Engineer: The target is a MerR family transcriptional regulator from Calditrichota, possibly just one domain of it, and the binder is a nanobody. Both are numbered sequentially along the chain.

Target: METERQNYFTITEAANRLAISKDLVDKFIKRGWIIPVEEGKRRKLTPYALRRLNQIVALYEQSCSFEKIENYLNH

Starting nanobody: QVQLVESGGGLVQPGGSLRLSCAASGFTVSNSGVAWFRQAPGKEREGVSWLRSSRGEPTYVDSVKDRFTISRHNANNTVYLQMNMLKPEDTAIYYCAAREPKDRKNFGPPRTYWGQGTQVTVSS

Structure prediction before any mutation:
């Protein structure tokens, strides 16, 4: 649950909030499905990117192929 | 209404074993992604193990690989973490987490639920 002000999330914070591994988040970033922002020397996710990550994880957990996930995200 | 309740923590000597249980109510674990996290004093909560809602191999953080085993027992709606060859650095509060299963009737974003935690202390 977010505070009154929106905050960006480190990769660790995003993984913790969604109860997934950091490696999985990194995989989705490498595939271009999640686009981080840079804040200084650290990569962070916007609230929009976190919501997108949540949707992608839900598909991944249903054993959707990466092809099906890619099609969802491009259409 | 949704609850995750951890149990099975305690004090154990180095090299010992514990089995943590996470009893779920208000949803079924058979359709949920489930995970164990832990938090040592003064440290960030870190992931330990993950099991997808679908059939797939469990994954583990490197520090617990080959020592910990996550499993799901659908008949009693419970997730387990078998912890063997315990080390002092495994001392932490262990949390169970579950991701709300997505289906055609769930129009909101999937939610993540957390238990209250159970303390594991590995000490001589």
């Amino acid at each position: 649950m977010e505070t009154e002000r929106q905050n960006y999330f480190t990769i660790t914070e995003a993984a913790n909030r969604l109860a997934i591994s950091k490696d999985l988040v990194d995989k989705f970033i490498k595939r271009g499905w999640i686009i981080p922002v840079e804040e200084g020397k650290r990569r962070k996710l916007t609230p929009y990117a976190l919501r997108r990550l949540n949707q992608i994880v839900a598909l991944y957990e249903q054993s959707c192929s990466f092809e099906k996930i890619e099609n969802y995200l491009n259409h | 209404q949704v609850q995750l309740v951890e149990s099975g923590g305690g004090l154990v000597q180095p090299g010992g074993s514990l089995r943590l249980s996470c009893a779920a109510s208000g949803f079924t674990v058979s359709n949920s992604g489930v995970a164990w996290f832990r938090q040592a004093p003064g440290k960030e909560r870190e992931g330990v193990s993950w099991l997808r809602s679908s059939r797939g191999e469990p994954t583990y953080v490197d520090s617990v690989k080959d020592r910990f085993t996550i499993s799901r027992h659908n008949a009693n709606n419970t997730v387990y973490l078998q912890m063997n060859m315990l080390k002092p650095e495994d001392t932490a509060i262990y949390y169970c987490a579950a991701r709300e299963p997505k289906d055609r009737k769930n129009f909101g974003p999937p939610r993540t639920y957390w238990g209250q935690g159970t303390q594991v202390t590995v000490s001589s």

Where is the site?

Analyst: It is mostly helical, spanning target residues Thr12 to Ser21, Arg51 to Ser63, and Tyr72. The nanobody's framework meets the first stretch, and its CDR loops mainly meet the second. All structures and outcomes here come from computation, not laboratory measurement.

Engineer: The first trial is T112A, in CDR3. Is it predicted to bind more tightly than the start?

Analyst: No, predicted binding is weaker. Either side chain only grazes target Arg17, Leu18 and Ala19, but binder Arg99 and Pro110 lose hydrogen bonds to target Asn54, and binder Lys102 leaves target Ala58. Threonine may help position the loop.

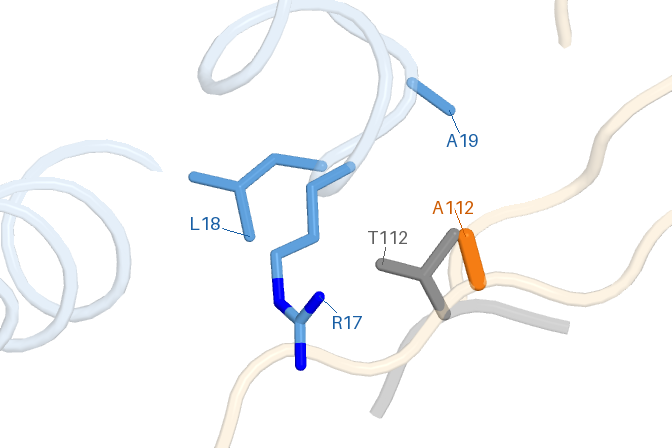
T112A near target Arg17, Leu18 and Ala19, with the old side chain gray, the new one orange and target residues blue. The close-ups each come from a single predicted structure, whose polar contacts are dashed; some don't hold up in repeat predictions, and the text doesn't count them.

Engineer: What is expected of W50D in CDR2 with P110N in CDR3?

Analyst: Predicted binding is likely impaired. The binder's Trp50 lies against target Ile20 and Ser21, which the small, charged aspartate hardly reaches. Binder Asn110 trades proline's hold on target Asn54 for contact with Ala58. Either swap could be responsible.

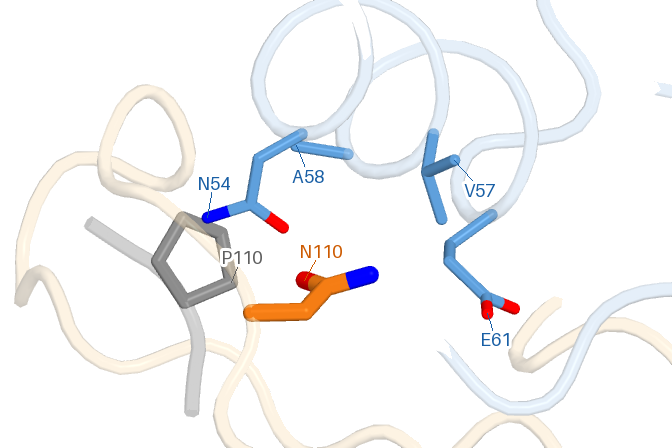
P110N with target Asn54, Val57, Ala58 and Glu61.

Engineer: Is S54T in CDR2, with R99S and P109K in CDR3, expected to bind less well?

Analyst: Yes, predicted binding is far weaker, with no reliable pose to inspect. In the start, binder positions 54 and 109 make little contact, whereas Arg99 hydrogen-bonds to target Leu18 and Asn54, rests on Val57 and forms a salt bridge with Glu61. Serine lacks that reach and charge, making it the main suspect.

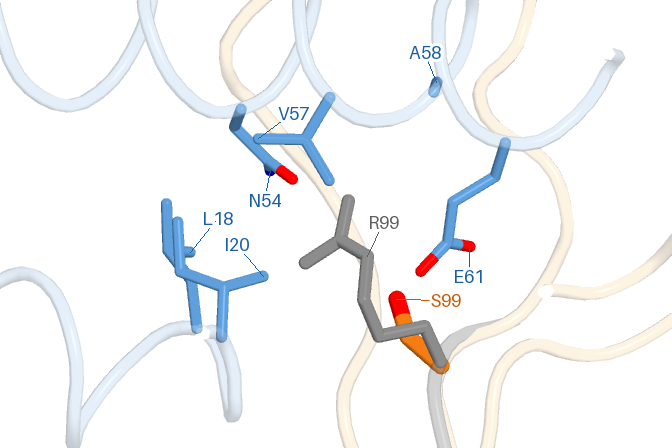
R99S laid onto the earlier design's pose, with target Leu18, Asn54, Val57 and Glu61.

Engineer: Does R52Q in CDR2 with R99W make a weaker or stronger predicted partner?

Analyst: Much weaker, the prediction suggests, and again the complex is uncertain. Binder Arg52 normally leans on target Tyr60 and hydrogen-bonds to its backbone. Both swaps remove a positive charge, and their effects cannot be separated.

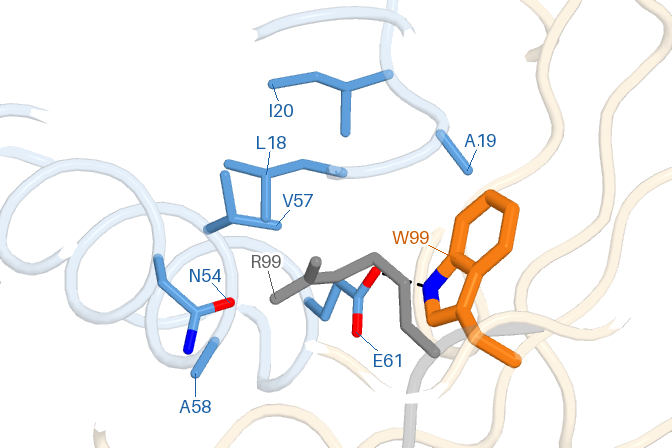
R99W with target Leu18, Asn54, Val57 and Glu61.

Engineer: Do tyrosines there, R52Y and R99Y, tighten predicted binding?

Analyst: No, it is predicted to be far weaker, with no dependable placement. Tyrosine can hydrogen-bond, but cannot form arginine's salt bridge with target Glu61.

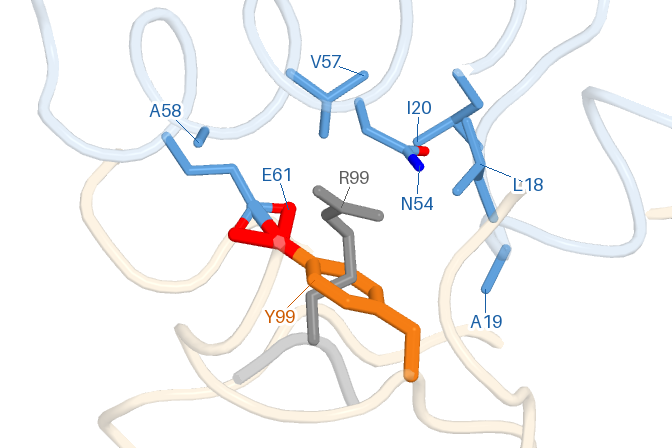
R99Y with target Leu18, Ala19, Asn54 and Glu61.

Engineer: What is the expectation for R99Y alone?

Analyst: Binding is expected to be severely impaired, still without a trustworthy pose. This swap is enough by itself. Since serine and tryptophan variants also fare badly, I infer that the site wants arginine's long, charged, hydrogen-bonding side chain. The start remains the best design so far.

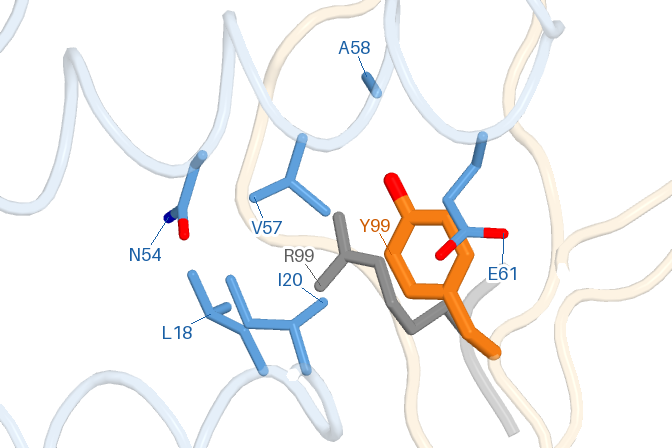
R99Y with target Ile20, Asn54, Val57 and Glu61.

Engineer: Are F107N, P109D and P110A, all in CDR3, expected to weaken binding?

Analyst: No, better binding is predicted, and all three are carried forward. Binder Pro109 only brushes target Asn54, whereas Asp109 forms a salt bridge with target Arg51. Binder Ala110 retains the backbone hydrogen bond to Asn54, and neither residue at 107 makes steady contact. The charge pair is a plausible cause, though not isolated.

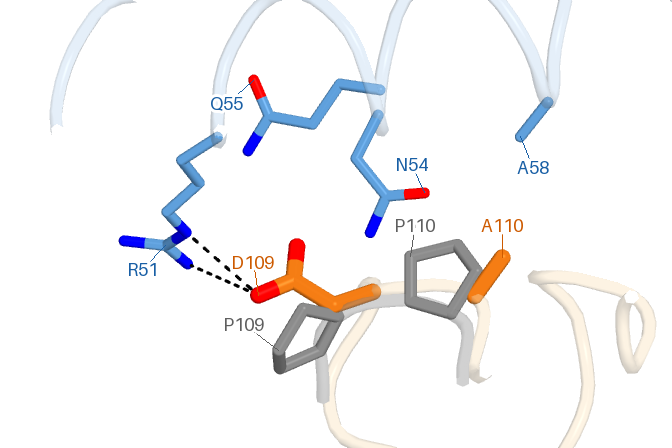
P110A and P109D with target Arg51, Asn54, Gln55 and Ala58.

Engineer: On that design, is A110Q predicted to make a weaker or stronger partner?

Analyst: Stronger, by prediction, so it is kept. Glutamine preserves the backbone bond, and its longer, polar side chain packs and hydrogen-bonds with target Asn54. Binder Asn107 now engages target Arg51, Gln55 and Tyr72, although binder Arg99 loses its bond to Asn54's backbone. The loop seems to settle more favorably.

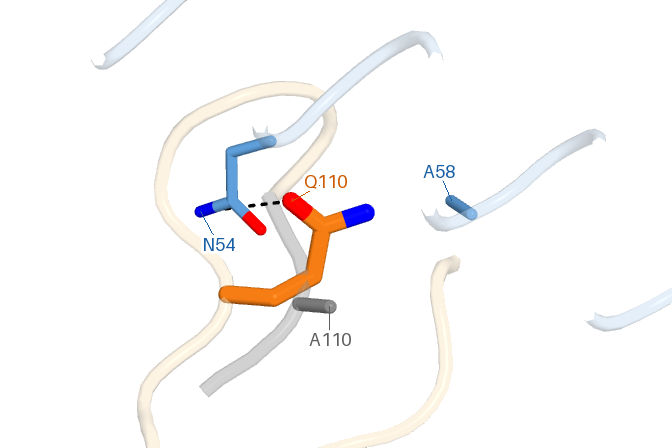
A110Q with target Asn54 and Ala58.

Engineer: Is S54R predicted to bind more tightly than the best design so far?

Analyst: No, predicted binding is essentially unchanged, and serine stays. Binder Ser54 by now contacts target Glu61, Gln62 and Ser63. Arginine keeps the backbone pairing with Glu61 and the packing on Gln62 but drops serine's side-chain hydrogen bonds, which thus seem dispensable.

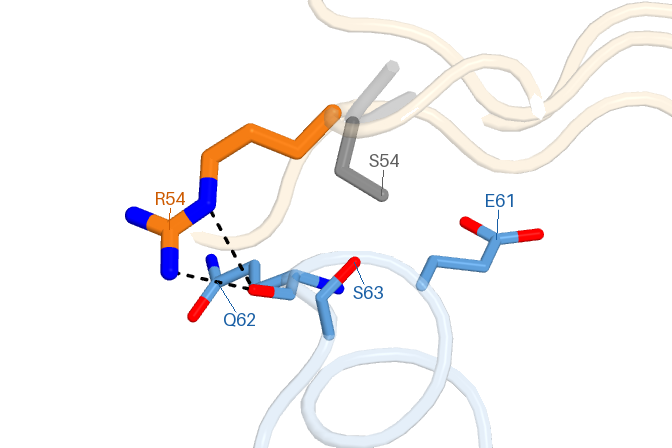
S54R with target Glu61, Gln62 and Ser63.

Engineer: What is the outlook for K102S with D109Y, both in CDR3?

Analyst: Predicted binding is much impaired. Serine loses lysine's contact with target Ala58, and tyrosine replaces the salt bridge to target Arg51 with a hydrogen bond and packing. Binder Arg99 also loses its salt bridge to target Glu61. Losing both charge pairs could explain the drop, but neither swap is tested alone.

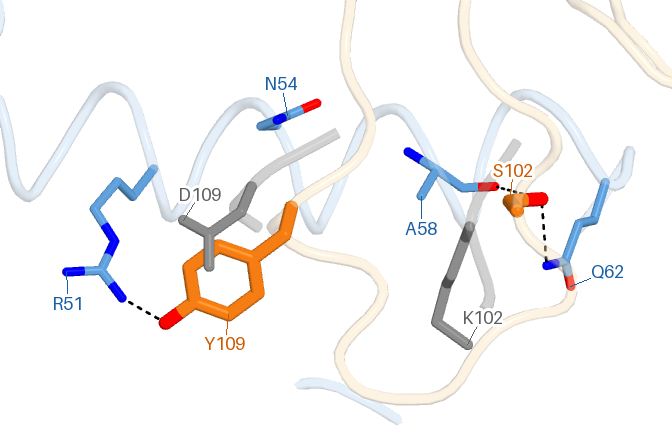
D109Y and K102S with target Arg51, Asn54, Ala58 and Gln62.

Engineer: Would one expect G33A in CDR1, together with S54R, to bind less well?

Analyst: No, better binding is expected, and both join the best design so far. Alanine's methyl group packs against target Glu61, which glycine hardly reaches. Binder Ser53 and Arg55 gain backbone bonds to target Glu61 and Ser63 respectively, while binder Arg52 and Arg99 shed some contacts. Since S54R alone is neutral, the gain probably comes from alanine or the combination.

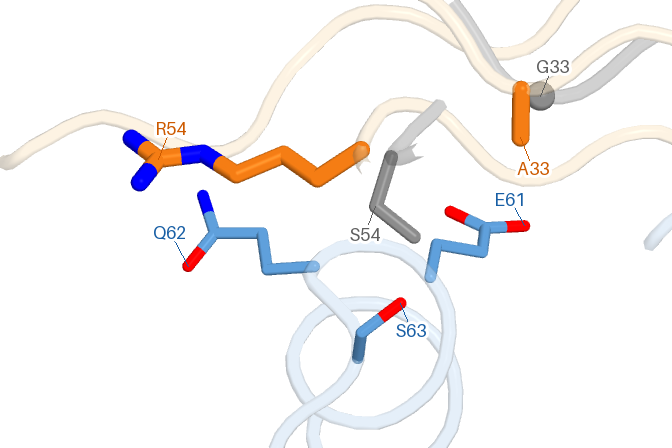
S54R and G33A with target Glu61, Gln62 and Ser63.

Engineer: Is R52M modelled as a weaker or stronger partner?

Analyst: Weaker, by prediction. Methionine keeps arginine's packing on target Tyr60 and Glu61 and adds Cys64, but binder residues 53 to 55 lose backbone bonds to target Glu61 and Ser63. Arginine may help keep CDR2 aligned.

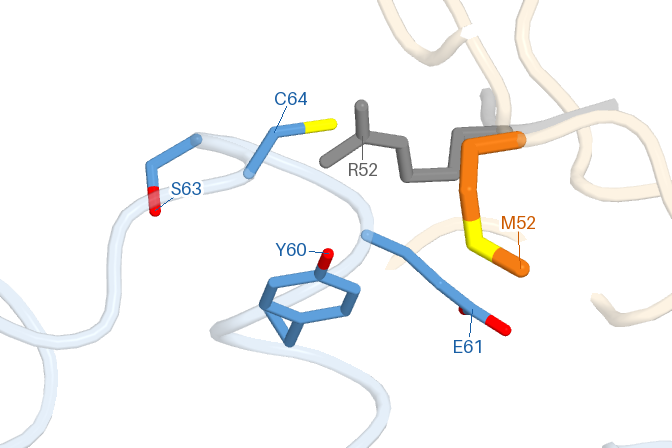
R52M with target Tyr60, Glu61, Ser63 and Cys64.

Engineer: Does R54I with G108S, in CDR3, give tighter predicted binding?

Analyst: No, it is predicted to be weaker. Isoleucine keeps arginine's contacts and adds a backbone bond to target Ser63. Serine loses glycine's backbone bond to target Asn54, and binder Asn107 releases target Gln55 and Tyr72. That points tentatively to position 108.

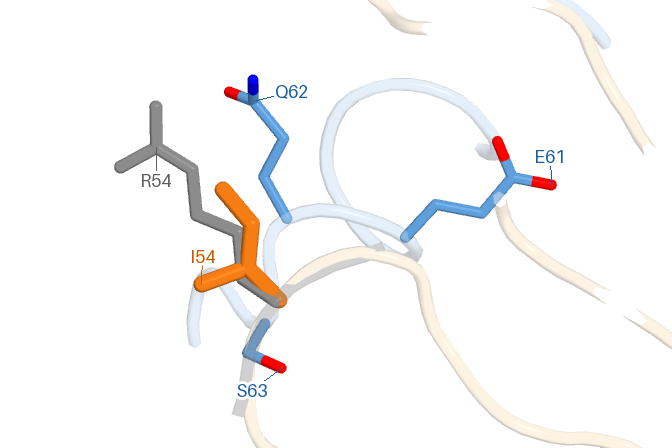
R54I with target Glu61, Gln62 and Ser63.

Engineer: What is expected from R54G with the CDR3 swaps E100V and G108F?

Analyst: Poorer binding is expected. Binder Gly54 gives up target Glu61 and Gln62, and binder Phe108 exchanges the bond to target Asn54 for packing on Leu59. Position 100 has no steady contact either way. The blame cannot be apportioned.

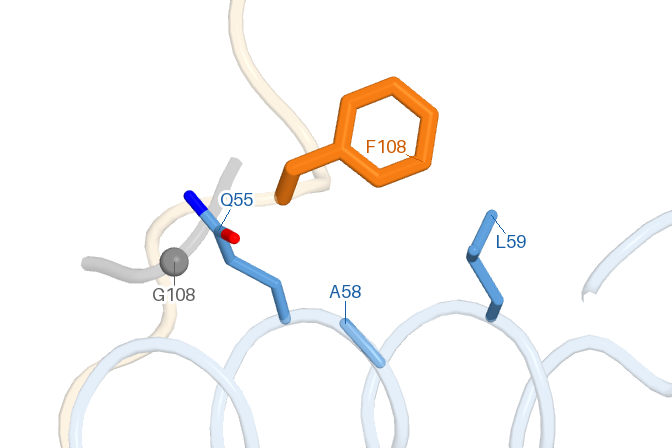
G108F with target Gln55, Ala58 and Leu59, the old binder laid onto the new pose.

Engineer: Is the variant with R52I, G108L and D109E expected to bind less well?

Analyst: Yes, predicted binding is far weaker. Isoleucine packs much as arginine does, yet CDR2 loses hydrogen bonds to target Glu61's backbone. Leucine contacts target Gln55 instead of bonding to Asn54. Glutamate loses the salt bridge to target Arg51 despite keeping the charge, so geometry may matter too.

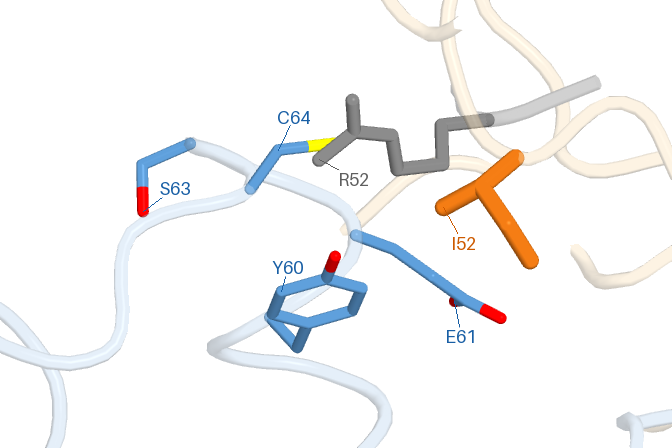
R52I with target Tyr60, Glu61, Ser63 and Cys64.

Engineer: Does G108F alone make a weaker or stronger predicted partner?

Analyst: A weaker one, the modelling suggests. The ring merely skims target Asn54, Gln55 and Tyr72, and glycine's backbone bond disappears. Binder Lys102 also lifts off target Ala58 and Leu59.

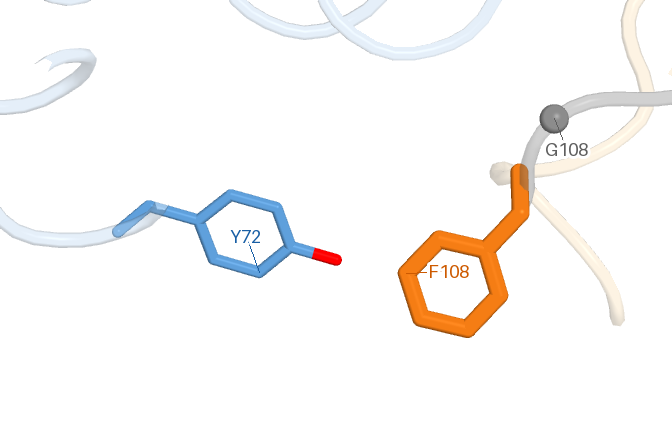
G108F near target Tyr72, the old binder laid onto the new pose.

Engineer: Is G108R predicted to bind more tightly?

Analyst: No, predicted binding is weaker. Arginine finds no steady contact, and binder Asn107 loses target Gln55 and Tyr72. Every replacement tried at 108 forfeits the bond to target Asn54, suggesting that the loop needs glycine's small size or backbone freedom.

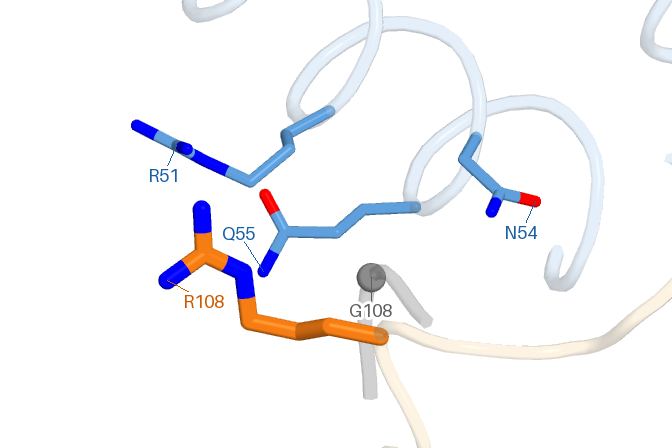
G108R with target Arg51, Asn54 and Gln55.

Engineer: Which design is best overall?

Analyst: The one carrying G33A, S54R, F107N, P109D and P110Q. Its interface is confidently modelled, and it is predicted to bind far better than the start.

Final nanobody: QVQLVESGGGLVQPGGSLRLSCAASGFTVSNSAVAWFRQAPGKEREGVSWLRSRRGEPTYVDSVKDRFTISRHNANNTVYLQMNMLKPEDTAIYYCAAREPKDRKNNGDQRTYWGQGTQVTVSS

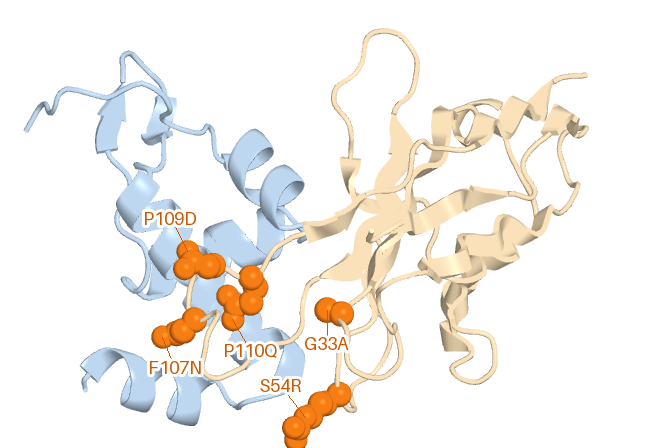
The final complex, with the target pale blue, the binder pale orange and side chains that differ from the start as orange spheres.

Engineer: What does this target want from a binder?

Analyst: The predictions favor complementary charges: binder Arg99 against target Glu61, the best-supported requirement, and binder Asp109 against target Arg51. In CDR3 they favor Gly108 and polar Gln110 at target Asn54, Asn107 beside target Gln55 and Tyr72, Lys102's long chain over target Ala58 and Leu59, and threonine at 112.

Around target Glu61, they favor a small alanine at binder position 33 and Arg52 supporting CDR2's backbone bonds, while binder position 54 accepts serine or arginine. The binder's aromatic Phe37, Trp50 and Trp114 cover the target's Asn16 to Ser21 stretch, though none is tested alone.

The predictions argue against replacing Arg99, adding a side chain at 108, or gaining hydrophobic contact at 52 at the expense of neighboring backbone hydrogen bonds.